# Side-chain replacements in a minibinder for a YbaK-associated domain protein

The target, a YbaK/aminoacyl-tRNA synthetase-associated domain-containing protein from Bacillaceae: MNCSNNRKIEQLNFNIEYRTEFIFIVNDETFECILREIANKSVNIVGILLSRSRNHKNFVRLVPGTTESESKRDLKVVKDALESSNVKFKEETIMAILNIPAGIPGVFSKIYGRLWCNVEVKSFYIGEKDSLFFNVSNIKKATEILKKDNLVQCENDCN

The starting 64-residue minibinder: MPPRSLSLFNIIIRLFAAVRSGRIKNSAELRDLLSPGEAEQLERRFGSLDDVFRFLRSLIRFES

Predicted complex (target, then binder):
């Protein structure tokens, strides 16, 4: 019995959760009002991506909650804040990767490198406590890929 | 019941948006948007609310 070759026990063990991402476009003043409303009702944001677009507007991706949980109450608070400000928005389910092991060089490259030939990675960003958020074309497939023990990187010619 | 505290990450996001929109023009106005606990949390990390305000303004000046 050669125990070293029986199986690959564990390489990377990702804590994957599904979270709700709110997507909207908003000017600076309205964005501040929305954030103030959310904070006044004690709702945390665990991830946010903000980029400036044309005409002094902001493209926003916002993930309510904490690294511990997402609650229906918190989602309703965000939805109500957007609606009361007459901001059109989308809600999408995204993949959150939590508790990424410390000290792993190139962890983003390892994750992306497993995904890009299998699913479309529409966006990704970092959140609180080094959480990662991925909006992908097929969330179940992305999850399956990242949970496999011996899945190799997508091939490329970076030599 | 769970505490209603917001993390430092959330406090900074909120204050950034308030300075960027023009709602906050100085560190005194910044304090008015904070609970005493939030203000203490920021002061422990940055030294003073003046330092927090200067930090936020430097981010916005770079952006504009």
């Amino acid at each position: 019995m050669n125990c070293s070759n029986n199986r690959k026990i564990e390489q990377l063990n990702f804590n994957i959760e599904y979270r709700t991402e709110f997507i909207f476009i908003v000017n600076d003043e309205t964005f501040e009002c929305i954030l103030r409303e959310i904070a006044n009702k004690s709702v945390n944001i665990v991830g946010i991506l903000l980029s400036r677009s044309r005409n002094h507007k902001n493209f926003v991706r916002l993930v309510p909650g904490t690294t511990e949980s997402e609650s229906k109450r918190d989602l309703k608070v965000v939805k109500d804040a957007l609606e009361s400000s007459n901001v059109k928005f989308k809600e999408e389910t995204i993949m959150a990767i939590l508790n990424i092991p410390a000290g792993i060089p190139g962890v983003f490259s390892k994750i992306y490198g497993r995904l890009w030939c299998n699913v479309e990675v529409k966006s990704f960003y970092i959140g609180e406590k080094d959480s990662l958020f991925f909006n992908v074309s097929n969330i179940k497939k992305a999850t399956e890929i990242l949970k496999k023990d011996n899945l190799v990187q997508c091939e490329n010619d970076c030599n | 019941m769970p505490p209603r505290s917001l993390s430092l990450f959330n406090i900074i996001i909120r204050l950034f948006a308030a300075v960027r929109s023009g709602r906050i023009k100085n560190s005194a106005e910044l304090r008015d948007l904070l609970s005493p606990g939030e203000a203490e949390q920021l002061e422990r990390r940055f030294g003073s609310l003046d330092d927090v305000f200067r930090f936020l303004r430097s981010l916005i000046r770079f952006e504009s």

The target's site comprised a helical face running from D28 to A39, a loop carrying N44 and I45, and strands bearing I48, L50, R52, N58 and E128. The binder lay against it mainly through its first helix and the flanking loops. All structures and binding effects here were computed, and none was measured. Each step modified the working design, the best sequence up to that point.

Step 1. The complex with the S7D+F9R+N10F+R14H variant was predicted to be far weaker than the starting one. No reliable binding pose emerged. Binder S7 and F9 had contacted target E128, N10 had hydrogen-bonded to target N44 and the I45 backbone, and R14 had only grazed the target's helix. Phenylalanine cannot make those hydrogen bonds, and aspartate might repel E128, but no single cause was isolated. The starting design was retained.

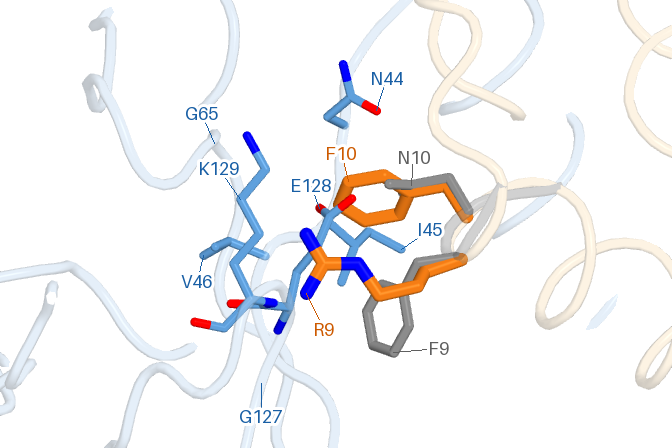
F9R+N10F laid onto the earlier pose near target N44, I45 and E128, with old side chains gray, new ones orange and target residues blue. Throughout, dashed lines are the polar contacts of just the one model drawn; the text goes by what most predictions agree on, which may be fewer bonds.

Step 2. The expectation for N10S+R20K was stronger binding. On the binder's first helix, the smaller S10 kept the hydrogen bonds to target N44 and the I45 backbone, while S7 gained one to N44 and I13 shifted from target L35 to I45. K20 preserved the salt bridge to target D28 and the hydrogen bond to N58 without the close approach to positively charged R52. Either replacement could have helped, and both were carried forward.

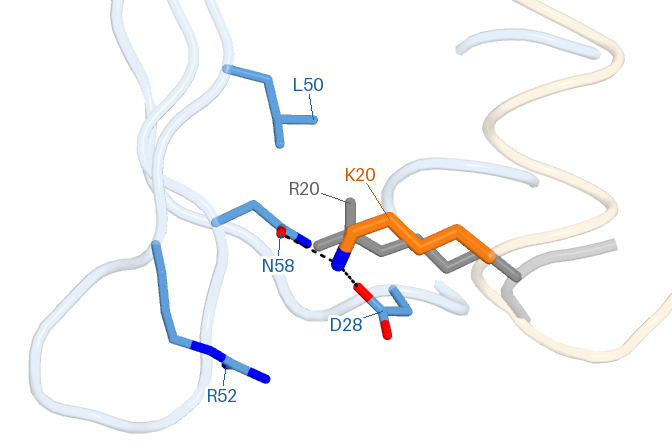
R20K beside target D28, R52 and N58.

Step 3. Modelling S7T+K20R suggested better binding. In the binder's opening loop, T7 kept the hydrogen bonds to target N44 and added packing against N44 and E128, plausibly through its extra methyl group. Binder F16 gained contact with target L50. Arginine's return brought back the like-charge approach to target R52, so that was evidently tolerable. This became the working design.

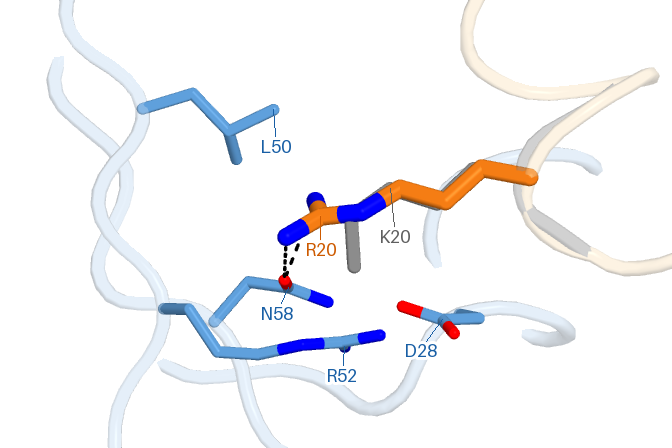
K20R beside target D28, R52 and N58.

Step 4. The S5E+I13A+R23H variant was expected to bind far more weakly than the working design. Binder position 5 lost its backbone hydrogen bond to target N44. Alanine could not reach target I45 and I48 as I13 had, probably leaving a hydrophobic gap. In the loop after the first helix, H23 traded a salt bridge with target E32 for a hydrogen bond. All were discarded.

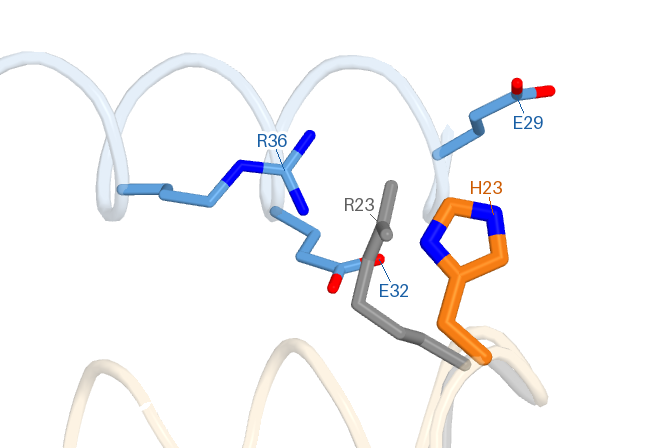
R23H near target E29, E32 and R36.

Step 5. The complex with S5P+R14L+E29D+E63M was computed to be tighter. Binder P5 kept the backbone hydrogen bond to target N44 and may have stiffened the loop. L14 packed against target L35 and R36 rather than A39, placing a nonpolar side chain beside another leucine. Binder D29 had no lasting contact, and M63 only brushed target L50. All four were carried forward, their separate contributions unknown.

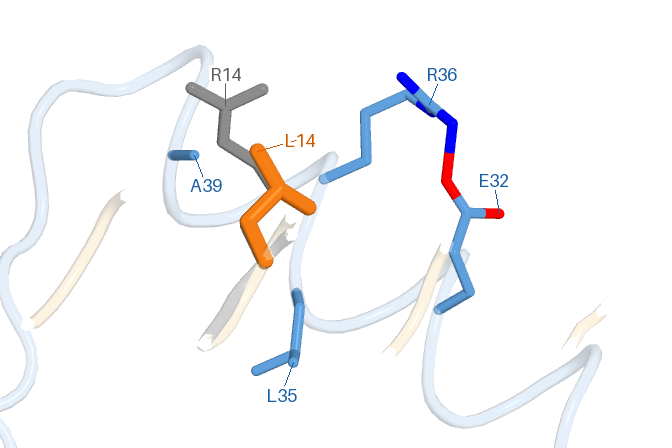
R14L among target L35, R36 and A39.

Step 6. The forecast for L14E+L33V was weaker binding. Binder E14 gave up leucine's packing against target L35 and R36 and formed no salt bridge in exchange, suggesting that a carboxylate suited this partly nonpolar spot poorly. V33, on the binder's second helix, lost a faint contact with target R36. Neither was kept.

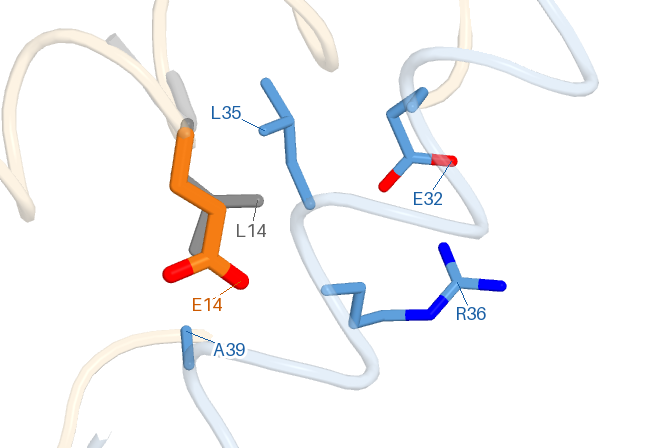
L14E among target L35, R36 and A39.

Step 7. Modelling T7E+F9N+L14I+S21R suggested much poorer binding. Binder R21 gained salt bridges to target E29 and E32, but E7 brought a negative charge near target E128 and lost the side-chain hydrogen bond to N44. Binder F9 had been packing against target I45, V46, G127 and E128, of which N9 reached only E128. I14 moved from target L35 and R36 to A39. The losses apparently outweighed the new salt bridges, and the variant was dropped.

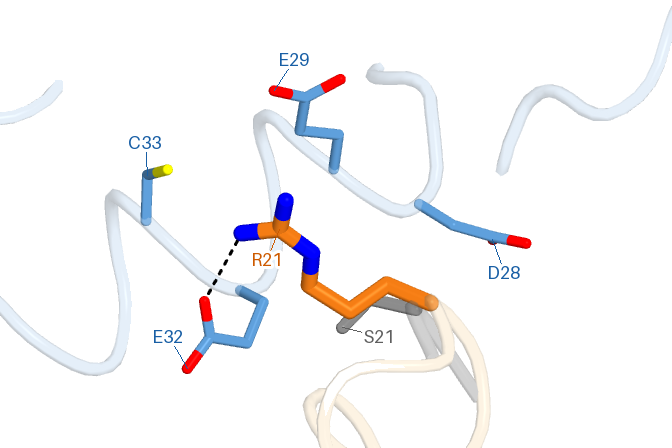
S21R near target D28, E29 and E32.

Step 8. The A28E+S64N variant was expected to bind on par with the working design. Binder position 28, on the second helix, stayed clear of the target, and N64, at the chain's end, only grazed target R52. With the interface hardly altered, the working design stood.

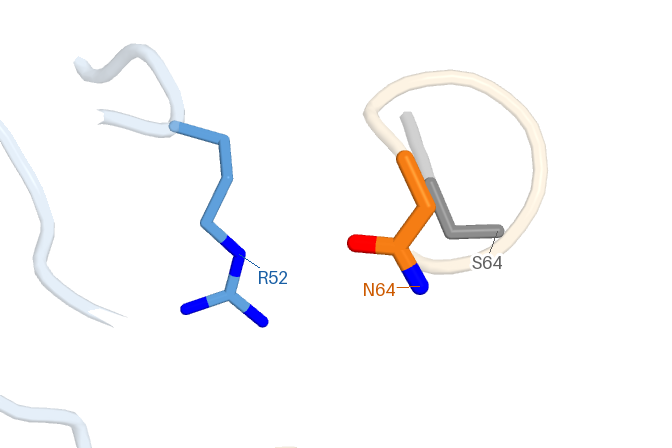
S64N near target R52.

Step 9. The complex with L33A+F55Y+S64N was predicted to be about as tight as before. This time binder N64 hydrogen-bonded to target R52, though a bond from a probably mobile terminus may be worth little. A33 lost a slight contact with target R36, Y55 made none, and binder S21 stopped packing against target D28. Nothing was adopted.

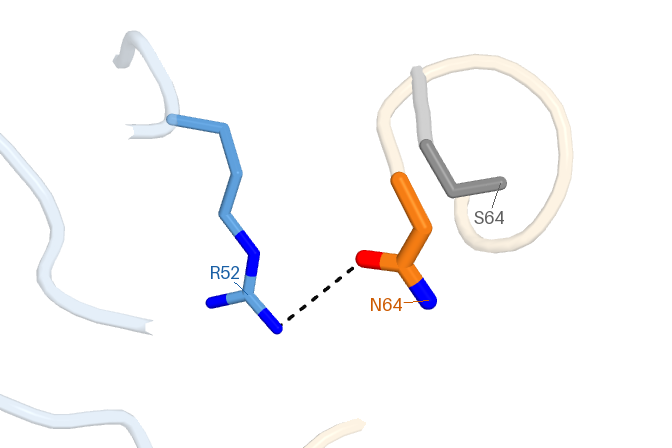
S64N near target R52.

Step 10. The expectation for F9Y+R20H was weaker binding. Binder Y9 kept the ring's contacts, added target G47 and hydrogen-bonded to the I48 backbone. H20 hydrogen-bonded to target R52 but lost the salt bridge to D28 and the bond to N58. Losing these, or the cost of burying tyrosine's hydroxyl, could explain the result. The pair was rejected.

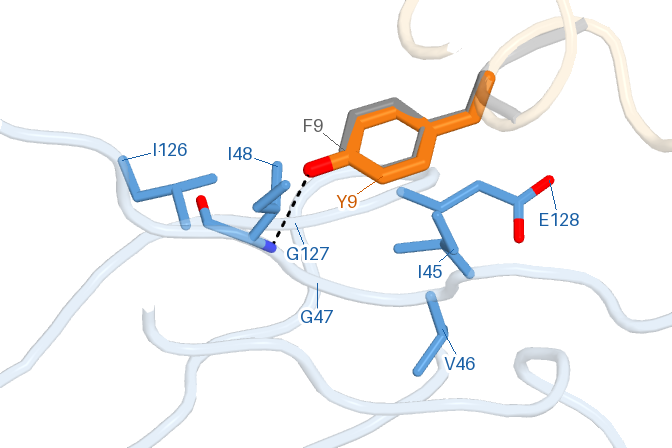
F9Y against target I45, V46, G47, I48, G127 and E128.

Step 11. Modelling M1S+D51G+S64N suggested essentially unchanged binding. Binder positions 1 and 51, at the chain's start and in the fourth helix, had no persistent target contact before or after, and N64 merely brushed target R52. The working design stayed as it was.

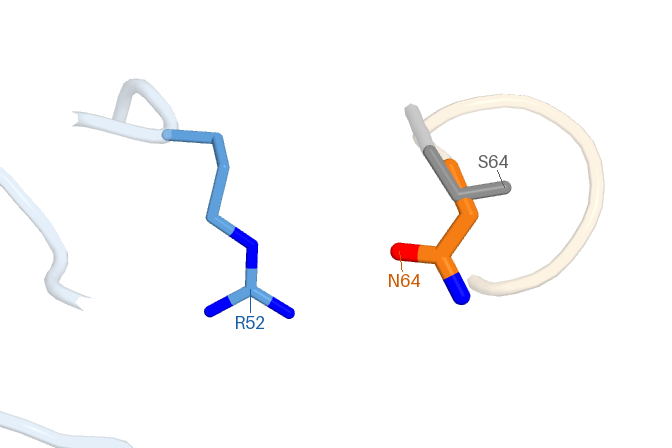
S64N near target R52.

Step 12. The F9H+I13M+S21K variant was expected to bind far more weakly. Binder H9 hydrogen-bonded to the target's I45 backbone but lost packing against V46 and G127. M13 still reached target I48 but no longer I45. K21 gained a salt bridge to target E32 while leaving D28. New polar contacts apparently did not repay the loss of close nonpolar fit, and the variant was set aside.

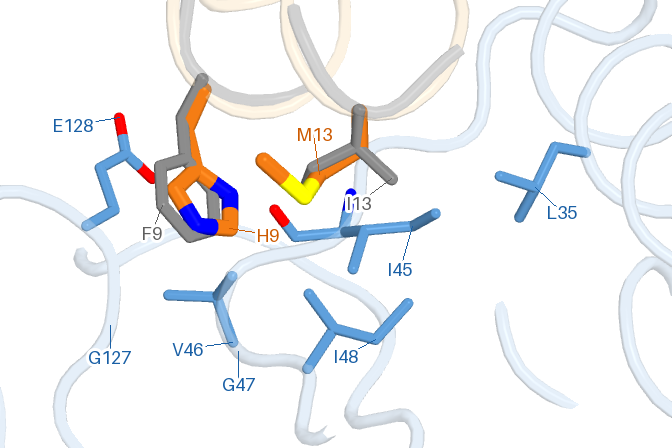
F9H+I13M near target I45, V46, I48, G127 and E128.

Step 13. The complex with L33Y+D50E+I60V was computed to be tighter. Where binder L33 had only skimmed target R36, tyrosine packed against E32 and R36 and hydrogen-bonded to E32. Its ring and hydroxyl suit such long, charged neighbours. Binder R20 also gained packing against target R52. E50 and V60, in the fourth helix, stayed off the target, making Y33 the likeliest contributor, though it was not tested alone. All three entered the working design.

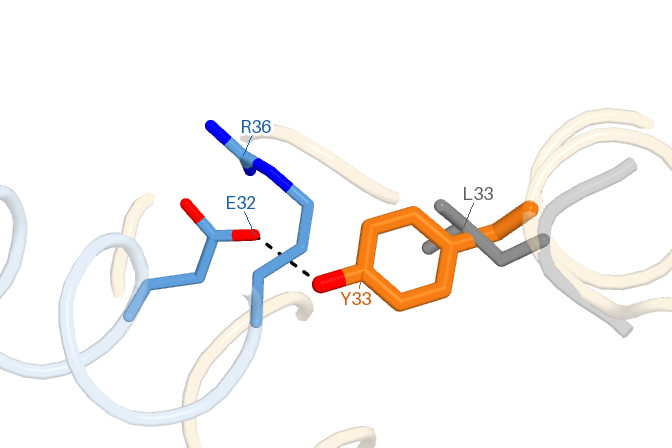
L33Y beside target E32 and R36.

Step 14. The forecast for S27A+E40R+V52A was little change in binding. These binder positions, in the second, third and fourth helices, had no sustained contact with the target in either form. Even the charge reversal at 40 seemed to be tolerated. None was kept.

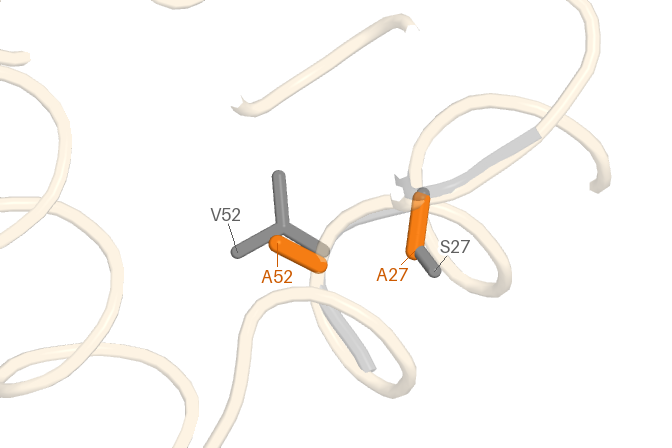
S27A+V52A, with no target residue close enough to be drawn.

Step 15. Modelling R4L+T7Y+F9L+R20K suggested much poorer binding. The variant found no dependable pose, so its contacts could not be read. Leucine could not replace binder R4's salt bridge to target D74, tyrosine may have been too bulky where T7 met target N44, and L9 lacked the ring that had covered target I45 and V46. K20 had been tolerated in step 2, making it a less likely cause. The variant was discarded.

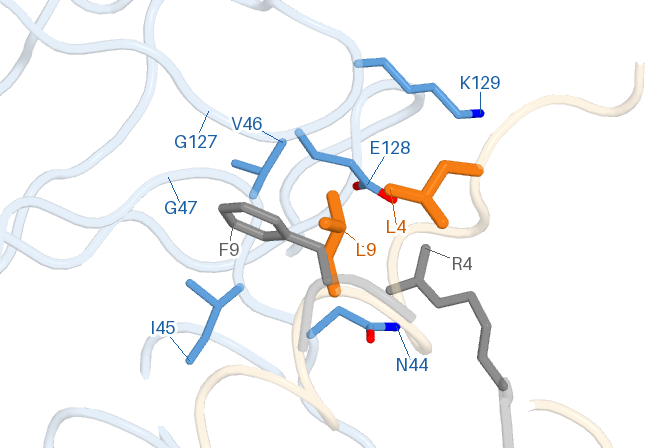
F9L+R4L laid onto the earlier pose near target N44, I45, V46 and E128.

Step 16. The L14R+S27A+Y33A variant was expected to bind about as well as the working design. Binder R14 packed against target A39 instead of L35 and R36, A33 lost all of tyrosine's contacts, and A27 made none. The contacts did not explain this outcome, which cautioned against crediting L14 or Y33 alone for the earlier gains. The working design was retained.

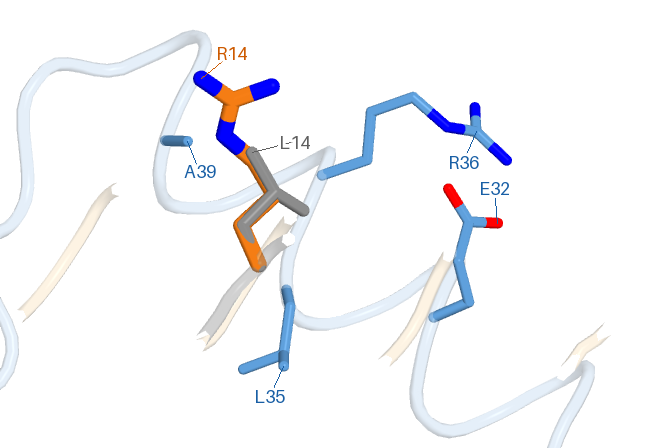
L14R among target L35, R36 and A39.

Step 17. The complex with R4Q+F9Y+L14F was predicted to be weaker. Neutral Q4 lost the binder's salt bridge to target D74. Y9 added contact with target G47, and F14 spread across L35, I38, A39 and I45. Meanwhile, binder L6, R20 and S21 lost packing against target A39, R52 and D28, respectively, so the bulkier side chains may have nudged the binder out of place. These replacements were dropped.

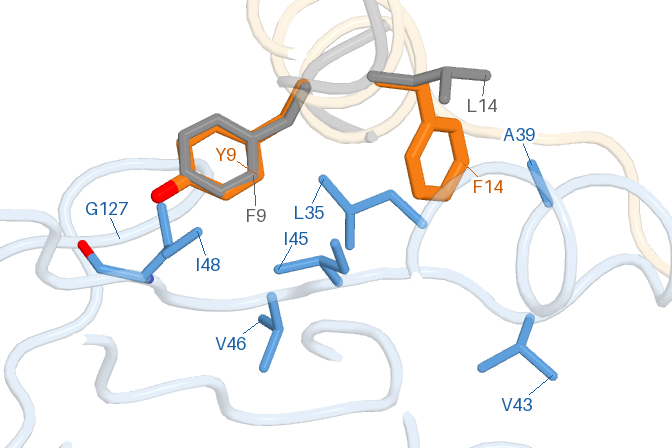
F9Y+L14F near target L35, A39, I45, V46 and G127.

Step 18. The expectation for F9S+S10N+F16W was far weaker binding. Binder S9 exchanged all the ring's packing for a hydrogen bond to target E128. N10 also bonded to E128, but T7 lost its side-chain hold on target N44 and I13 left I45. W16 packed against target L50 as F16 had. Stripping nonpolar cover from I45 was a plausible cause, and the variant was rejected.

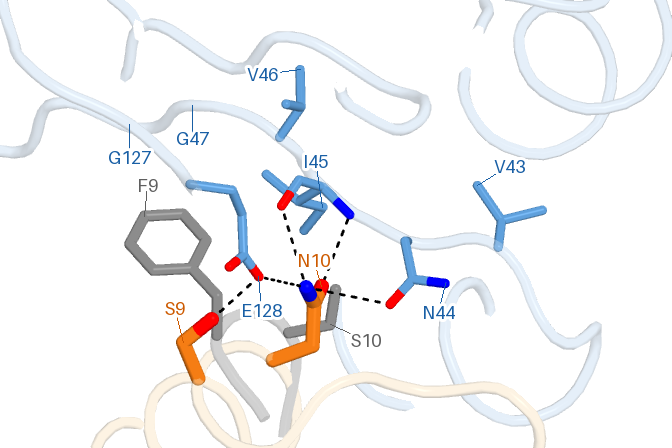
S10N+F9S near target N44, I45, V46 and E128.

The best design overall came from step 13 and was predicted, with a confidently modelled interface, to bind far better than the start. It carried S5P+S7T+N10S+R14L+E29D+L33Y+D50E+I60V+E63M.

Its sequence: MPPRPLTLFSIIILLFAAVRSGRIKNSADLRDYLSPGEAEQLERRFGSLEDVFRFLRSLVRFMS

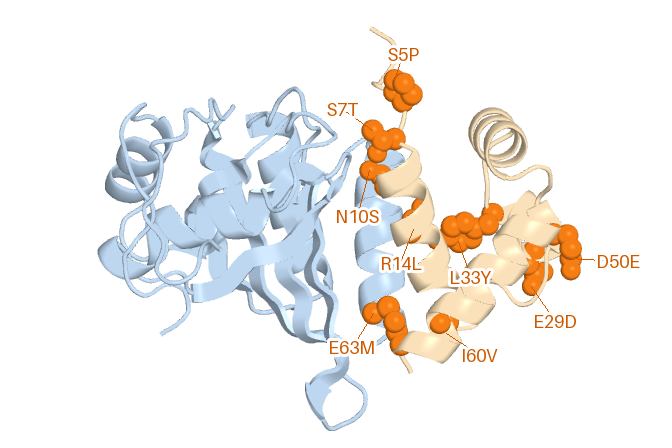
The final complex, with the target pale blue, the binder pale orange and side chains that differ from the start as orange spheres.

The predictions favored a nonpolar centre on the binder's first helix: phenylalanine at 9 over target I45, V46, G127 and E128, and isoleucine at 13 against I45 and I48, with F16 on L50 and A17 on F31 and E32. Every variant that changed position 9 or 13 fared worse, although each carried other replacements too. Next to this centre, they favored small hydrogen-bonding side chains, threonine at 7 and serine at 10, to engage target N44 and the I45 backbone.

At the edges, the favored designs had binder R4 facing target D74, R23 facing E32, and arginine or lysine at 20 near D28 and N58. Binder L14 and Y33 fitted the target's helix but appeared dispensable, and changes away from the interface mostly mattered little. The predictions argued against acidic or bulky residues at binder position 7, a large ring at 10, glutamate at 14, and above all giving up central packing for extra hydrogen bonds or salt bridges.